Designing a minibinder against ribosomal protein L22

A surface rich in arginine and lysine poses a mixed chemical problem, because these side chains end in positive charges but have long hydrocarbon stems. The site on 60S ribosomal protein L22 from unclassified Candidatus Bathyarchaeota is such a surface, a basic helix with some exposed nonpolar residues and flanking loops. All structures and outcomes described here are computed predictions, untested by experiment.

Target sequence: MQSLIIEISELRDRDGDQKVKDLTDFLKDRVKAKINVSGTGITLRYEEGRAPSKAYLRVLLRKFLHKAELKEQFRVISGKENTFIIKERKRVELEEE

Starting minibinder, 88 residues: DEEEEEEEEEENEYDYDFEDEEEELVFYALLDNDEFMAQVERANKKAIKKGGEAGNRRFVRRLRRIVRRFVRRYGREGLIEQERARQQ

Structure prediction before any mutation:
């Protein structure tokens, strides 16, 4: 059983539980995995031999951010050991020029 | 023993990430392209058949090739302008 964690606490803090639910629903339609949601993260569990590549999952997370019009507020960064983090962007771009 | 320079490759064969903001804009513009996504999904299916970290490395290499192909087809500047217009 392979697993991956998506840390979403910053997403929930900024855009609320509805956006976390939207992300979960988006993933359910696109990956064959058992999905558990906790206060800080989403855990995806895959059967061995059927797991998509980690890099493809990152593409899906970015596509979600794009569709939800959140790409300017968040980015997807890699954590350790099969973890992605949906991380809020700094306000440097707002103060630029 | 005299001078050993540690040149580490900056390539990440296990992940795909952006070098700068323009590369990021290009990639996001491509995510709206249905043909691009179809090719990425086919690459993922092949990566699943290969499995494991070898499958992921193959996916990353194919993703890079797909991105280069579409950038050549549509033009880097055009893709950037497309995505910036969407940000309006």
């Amino acid at each position: 059983m392979q697993s991956l964690i998506i840390e979403i606490s910053e997403l929930r803090d900024r855009d609320g539980d509805q956006k976390v639910k939207d992300l979960t629903d988006f993933l359910k339609d696109r990956v064959k995995a058992k999905i558990n949601v906790s206060g800080t993260g989403i855990t995806l569990r895959y059967e061995e031999g059927r797991a998509p590549s980690k890099a493809y999952l990152r593409v899906l997370l970015r596509k979600f951010l794009h569709k939800a019009e959140l790409k300017e507020q968040f980015r997807v960064i890699s954590g350790k050991e099969n973890t992605f983090i949906i991380k809020e962007r700094k306000r440097v771009e707002l103060e630029e020029e | 023993d005299e001078e050993e320079e540690e040149e580490e490759e900056e390539e990440n064969e296990y992940d795909y990430d952006f070098e700068d903001e323009e590369e990021e804009l290009v990639f996001y513009a491509l995510l709206d392209n249905d043909e691009f996504m179809a090719q990425v999904e086919r690459a993922n299916k092949k990566a699943i058949k290969k499995g494991g970290e070898a499958g992921n490395r193959r996916f990353v290499r194919r993703l890079r090739r797909i991105v280069r192909r579409f950038v050549r087809r549509y033009g880097r500047e055009g893709l950037i302008e497309q995505e910036r217009a969407r940000q309006q």

Each variant is made from the best design so far, the incumbent, and compared with it. Changed positions always belong to the binder.

The first variant changes F to I at position 27, E to D at 41 and F to R at 59. Originally, F27 rests on target V59, E41 on target Y56, and F59 across target S53, A55, Y56 and V59. Assessment suggests far poorer binding. D41 hydrogen bonds to Y56, but I27 leaves V59 and R59 retains only S53. Uncovering this largely nonpolar patch is a likely cost.

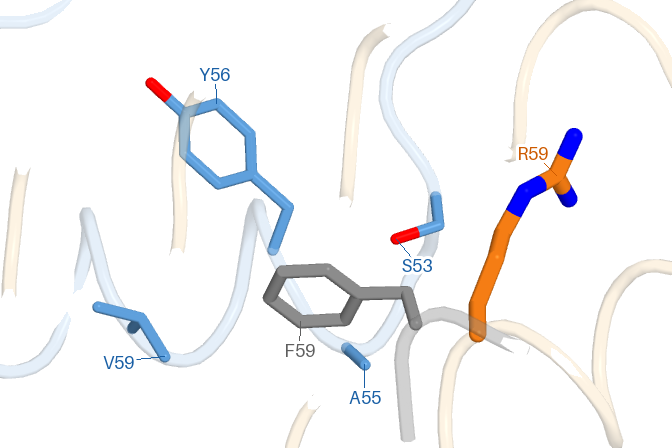
F to R at position 59, with the old side chain gray, the new one orange, and target S53, A55, Y56 and V59 blue. These views use one predicted model apiece and draw its polar contacts as dashes; the description keeps to bonds found in a majority of the models.

The next changes are L to I at position 31, D to S at 32 and E to R at 83. L31 lies against target R62 and K63, D32 grazes target H66, and E83 bonds with target H66 and K71. The variant is predicted to bind less strongly than the incumbent. I31 keeps its partners and S32 hydrogen bonds to H66, but R83 has no stable contact, plausibly because K71 repels it.

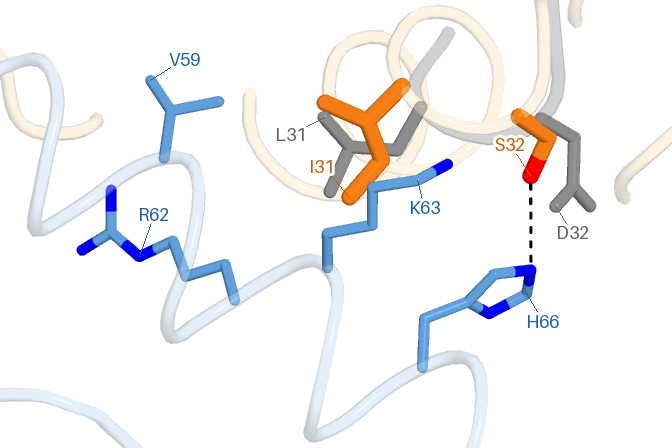
L to I at position 31 and D to S at 32, with target V59, R62, K63 and H66.

Another variant takes Y to F at position 28, N to D at 56 and L to Y at 63. Y28 touches target R62, H66 and K71, N56 hydrogen bonds to the target backbone at K54 and A55, and L63 skims target V59. It is dropped, as modelled binding is far worse. The binder shifts, and although Y63 meets V59, F28 exchanges K71 for target K63 and D56 loses the bond to A55. The original polar groups may help hold the binder in register.

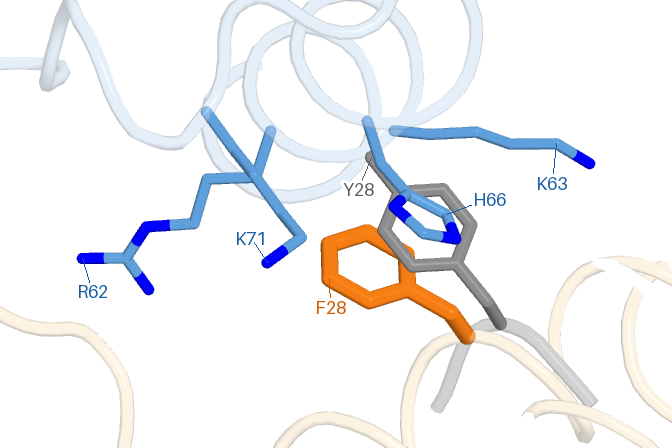
Y to F at position 28, with the old binder overlaid on the new pose beside target R62, K63, H66 and K71.

Next come D to Y at position 32, M to W at 37 and E to D at 83. D32 sits at the edge of target H66, M37 touches target K63, and E83 links target H66 and K71. The predicted effect on binding is detrimental. Y32 settles against H66 and W37 spreads over target Y56, V59, L60 and K63, but D83 loses the salt bridge to K71. Aspartate may be too short to reach.

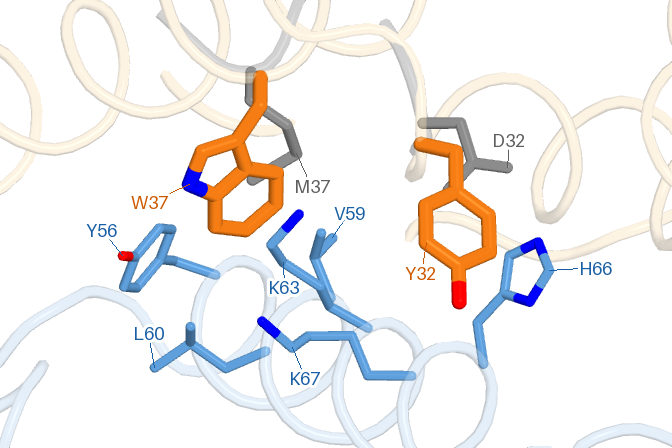
M to W at position 37 and D to Y at 32, with target Y56, V59, L60, K63 and H66.

L to R at position 31 is paired with Q to E at 87. L31 lies along target R62 and K63, while Q87 touches target K71 and hydrogen bonds to target E72. Modelling suggests much poorer binding. The binder cannot be placed reliably, so its new contacts are unknown, although each change would bring like charges together in the earlier arrangement.

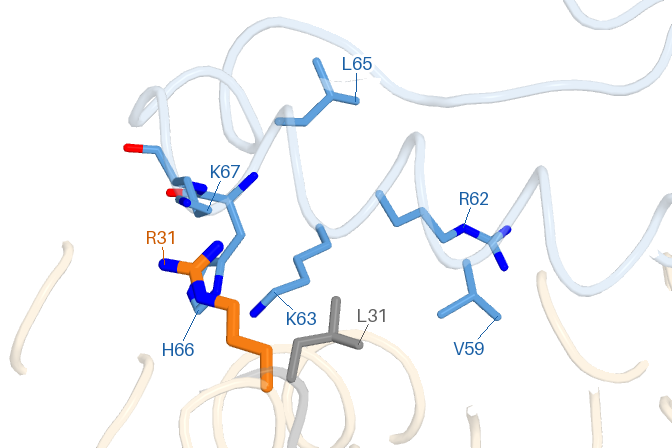
L to R at position 31, overlaid on the earlier design's pose near target R62, K63 and H66.

D to L at position 32 and L to M at 63 replace residues that only brush target H66 and V59, respectively. This variant is expected to bind less strongly than the incumbent. Both new side chains make fuller contact, but binder R86 loses its hydrogen bond to H66 and binder D17 its salt bridge to target R62. The added packing may not repay the disturbance elsewhere.

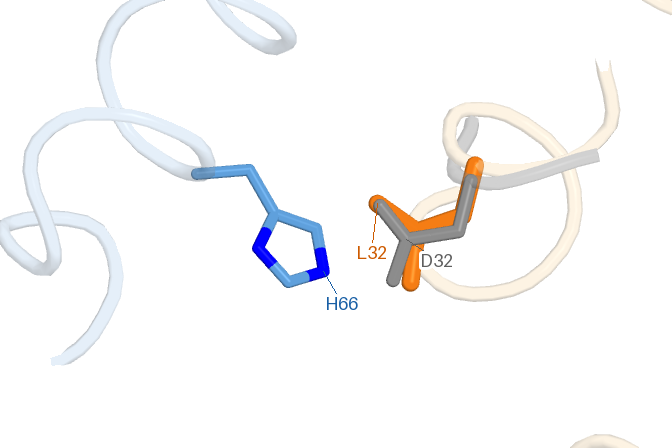
D to L at position 32, beside target H66.

The following variant changes E to H at position 23 and I to M at 48. E23 has no lasting contact with the target, whereas I48 rests on target R50 and P52. It is kept, with better predicted binding, and both changes pass into the new incumbent. M48 adds target A51, perhaps because a flexible, unbranched chain follows this loop more closely. H23 makes no stable contact, but the gain cannot be assigned to either change alone.

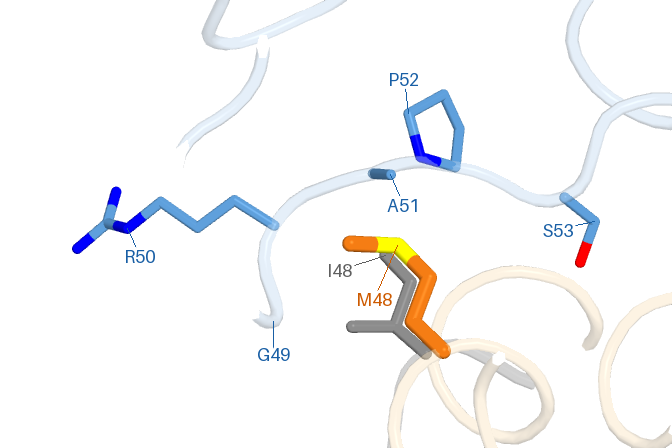
I to M at position 48, with the target loop from G49 to S53.

On this background come N to L at position 44, V to F at 60 and E to Q at 83. N44 hydrogen bonds to the backbone of target S53, V60 grazes target A55, and E83 holds target H66 and K71. The computed effect is strongly detrimental. L44 still touches target P52 and Y56 but cannot form the side-chain hydrogen bond, F60 adds nothing, and Q83 scarcely reaches its partners. Lost polar bonds are the probable cause.

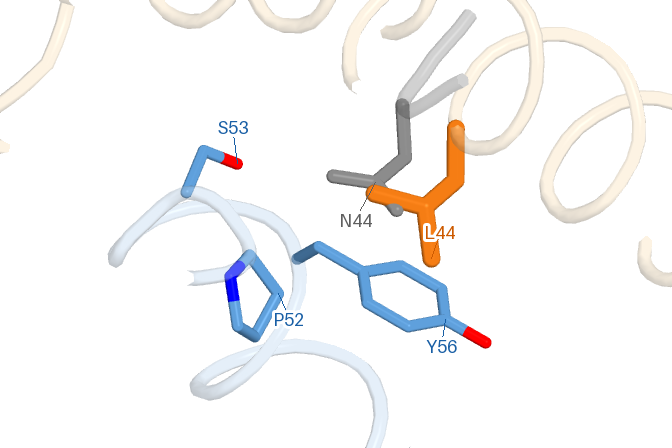
N to L at position 44, with target P52, S53 and Y56.

The next set is E to W at position 24, Y to V at 28 and E to P at 41. E24 pairs with target R89, Y28 spans target R62, H66 and K71, and E41 now only skims target Y56. The calculation points to far poorer binding. In a shifted pose, W24 trades the salt bridge for contact with R62, V28 reaches only H66, and P41 remains marginal. Besides these losses, proline may disturb the binder's second helix.

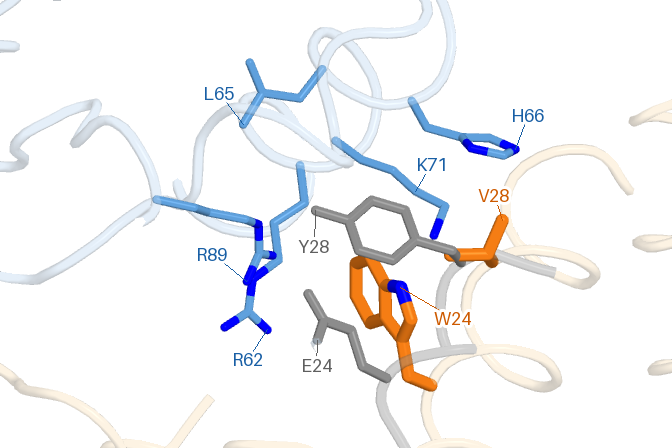
Y to V at position 28 and E to W at 24, with target R62, H66, K71 and R89.

L to M at position 63 returns, now with R to K at 86. L63 lightly touches target V59, and R86 lies against target H66. The variant is modelled as binding less strongly than the incumbent. M63 again packs against V59, while K86 finds no steady partner. Arginine's flat guanidinium group may suit the histidine ring better, though methionine could share the blame.

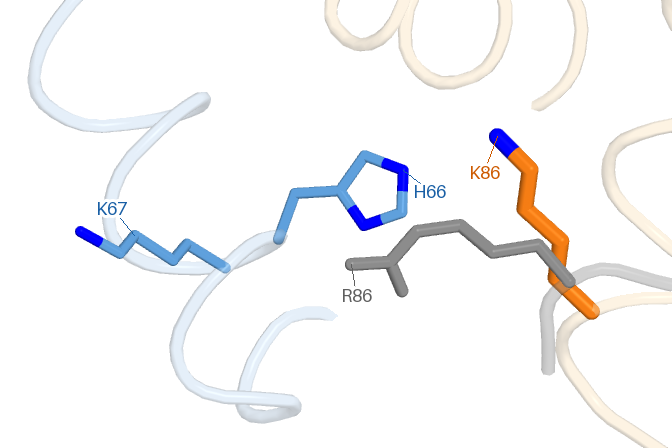
R to K at position 86, with target H66 and K67.

Another pair is Y to E at position 16 and F to M at 59. Y16 bonds through its backbone to target R62, and F59 covers target S53, A55, Y56 and V59. The variant is set aside for weaker predicted binding. E16 preserves the backbone bond, but M59 misses V59, and binder D15 and D17 lose their salt bridges to target R58. Either reduced nonpolar cover or a disturbed acidic loop could be responsible.

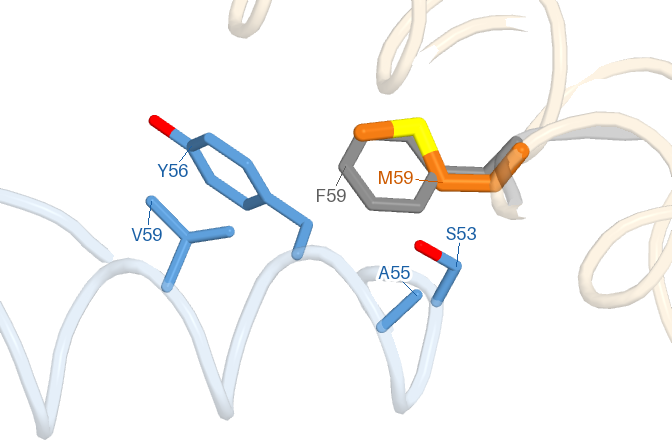
F to M at position 59, with target S53, A55, Y56 and V59.

F to L at position 27, L to F at 31 and L to Q at 63 are tried together. F27 contacts target V59, which L63 grazes, and L31 contacts target R62 and K63. The modelled effect on binding is severely detrimental. L27 leaves V59, F31 extends onto it, and Q63 stays peripheral. A ring at 31 apparently does not compensate for the other changes, and glutamine may also weaken the binder's own packing.

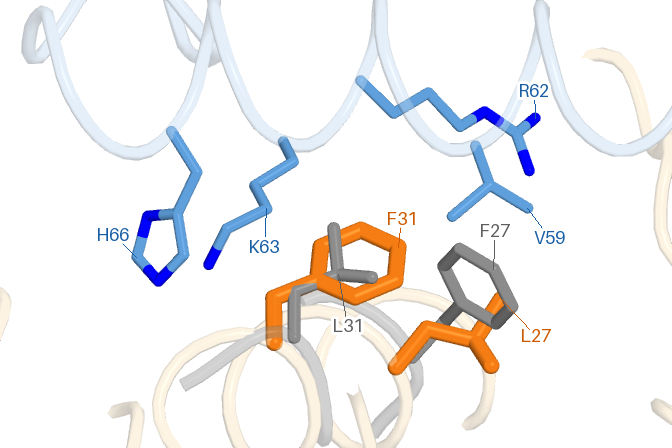
L to F at position 31 and F to L at 27, with target V59, R62, K63 and H66.

The next variant changes D to F at position 15 and M to F at 48. D15 forms a salt bridge with target R58 and a hydrogen bond with target S78, while M48 follows target R50, A51 and P52. Evaluation suggests poorer binding. F15 touches R58 without either polar bond, and F48 exchanges P52 for target G49. Aromatic contact seems an inadequate replacement for what is lost.

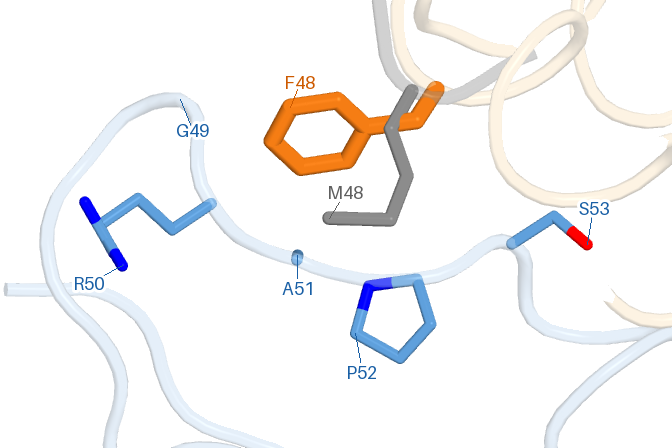
M to F at position 48, with target G49, R50, A51 and P52.

E to D at position 24 accompanies E to A at 41 and R to P at 86. E24 pairs with target R89, E41 brushes target Y56, and R86 rests on target H66. Predicted binding is weaker than the incumbent's. D24 bridges to target R62 as well as R89 and A41 remains marginal, but P86 abandons H66. That loss, or strain from proline in the fourth helix, may outweigh the added salt bridge.

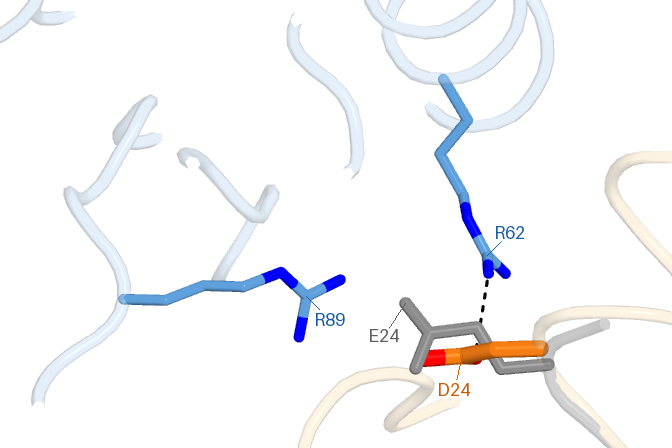
E to D at position 24, with target R62 and R89.

In the binder's opening loop, a variant changes E to D at position 3, D to E at 15 and E to R at 19. Of these residues only D15 steadily engages the target, at R58 and S78. The variant is retained for better predicted binding and becomes the incumbent with all three changes. E15 keeps the salt bridge and hydrogen bond, while D3 and R19 have no stable partners. The contacts do not explain the improvement.

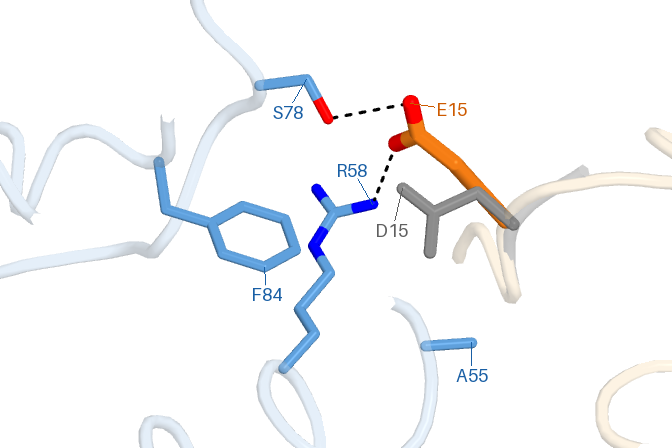
D to E at position 15, with target A55, R58, S78 and F84.

This incumbent receives Y to Q at position 28, E to Y at 41 and M to F at 48. Y28 spans target R62, H66 and K71, E41 skims target Y56, and M48 covers target R50 to P52. The expected effect is highly unfavorable. The binder moves, Q28 keeps only H66, Y41 gains nothing, and F48 touches just target G49 and A51. Binder E15 also loses its bonds, so these changes probably misalign the wider interface.

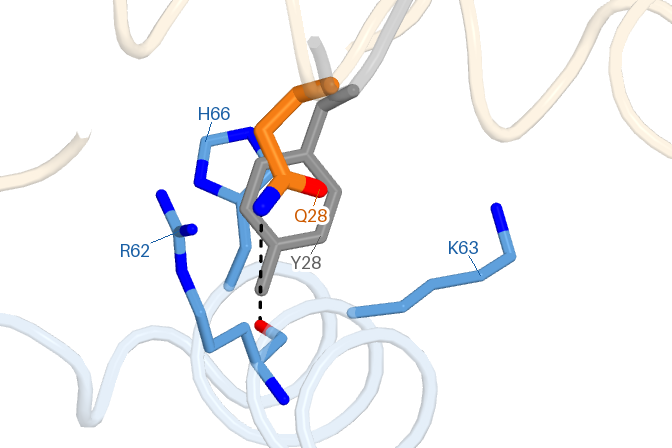
Y to Q at position 28, with the old binder overlaid on the new pose beside target R62, K63 and H66.

Next are E to Y at position 15, M to L at 48 and E to N at 83. E15 bonds with target R58 and S78, M48 lies along target R50 to P52, and E83 bonds with target H66 and K71. The prediction indicates far poorer binding. Y15 merely leans on R58, L48 keeps only P52, and N83 hardly reaches K71. Removing acidic partners from separate parts of a basic site is probably costly.

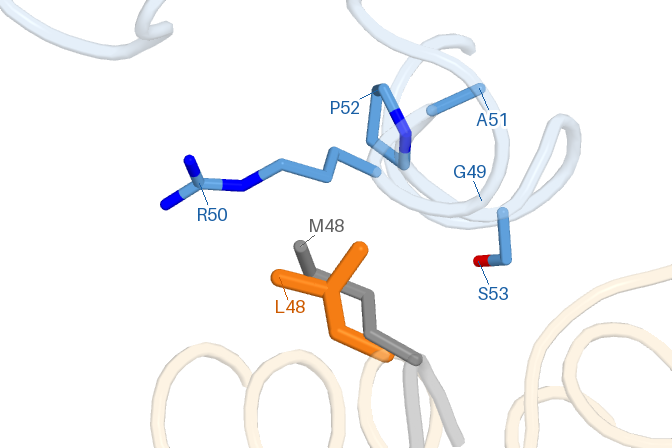
M to L at position 48, with target R50, A51 and P52.

E to D at position 15 and H to E at 23 restore two starting residues. E15 engages target R58 and S78, and H23 has no steady partner. The variant is computed to bind less strongly than the incumbent. Yet D15 keeps the polar bonds, E23 stays out of contact, and binder D17 regains its salt bridge to target R62. At least one of E15 and H23 therefore appears useful, for reasons the contacts do not reveal.

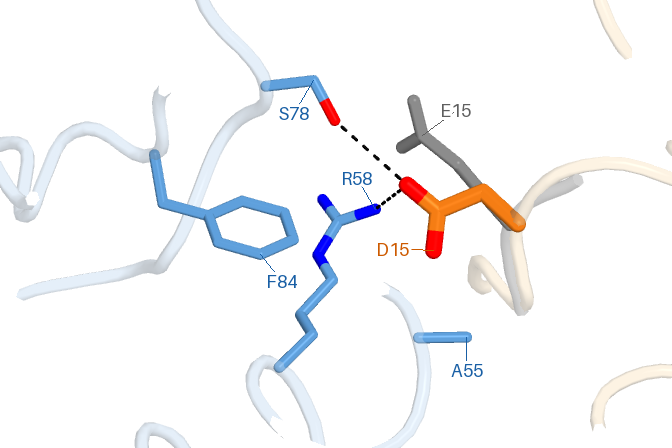
E to D at position 15, with target R58 and S78.

A further variant changes E to I at position 15, D to Q at 17 and M to L at 48. Both acids pair with target R58, and M48 touches target R50, A51 and P52. It is dropped, with far worse predicted binding. Neither I15 nor Q17 holds the target, and L48 loses R50. Leaving R58 without its countercharges is a likely contributor.

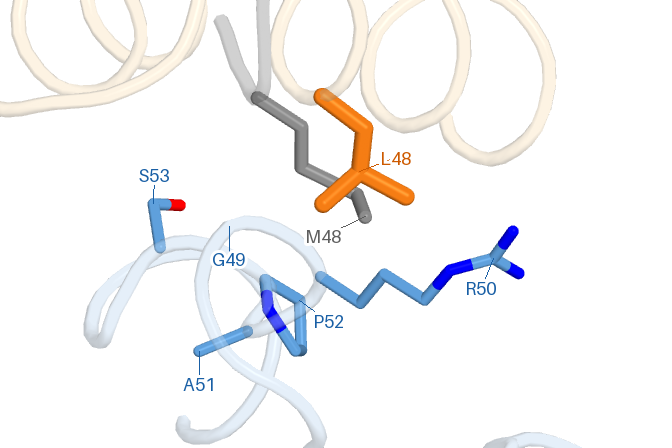
M to L at position 48, beside target residues G49 to S53.

The best design overall carries E to D at position 3, D to E at 15, E to R at 19, E to H at 23 and I to M at 48. Its interface is modelled with confidence, and it is predicted to bind far better than the starting design.

Final sequence: DEDEEEEEEEENEYEYDFRDEEHELVFYALLDNDEFMAQVERANKKAMKKGGEAGNRRFVRRLRRIVRRFVRRYGREGLIEQERARQQ

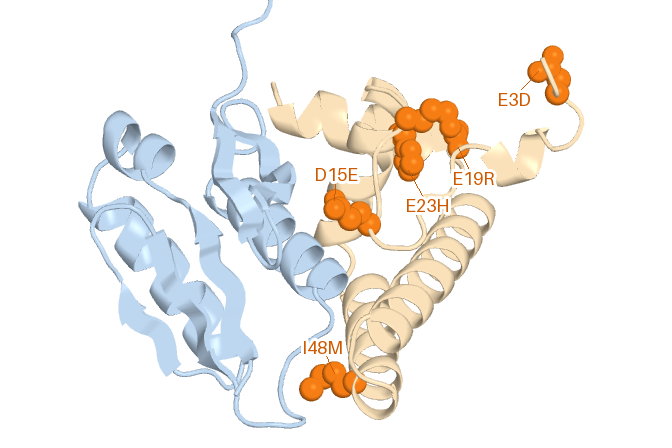
The final complex, with the target pale blue, the binder pale orange and side chains that differ from the start as orange spheres.

The predictions favor a binder that covers the target's helix with nonpolar side chains and places acids at the surrounding charges. Binder F27 and F59 supply rings against target V59, with F59 and binder V40 covering target Y56. Binder Y28, L31 and M37 lie along the stretch bearing target R62, K63 and H66, and flexible M48 follows the target loop at R50 to P52. Among the binder's acids, E15 and D17 meet target R58, E24 meets target R89, and E83 has the length and charge to join target H66 and K71. Binder N44 and N56 offer amides to the target backbone, while R86 and Q87 hydrogen bond to target H66 and E72, respectively.

The predictions disfavor variants that remove these rings or acids, put arginine at 31, 59 or 83, or introduce proline into a helix. Extra packing at 32, 37 or 63 brings no net predicted benefit in the combinations tried. Because every variant contains several changes, each preference is an inference, but together they favor preserving the polar bonds and aromatic cover over simply adding contact.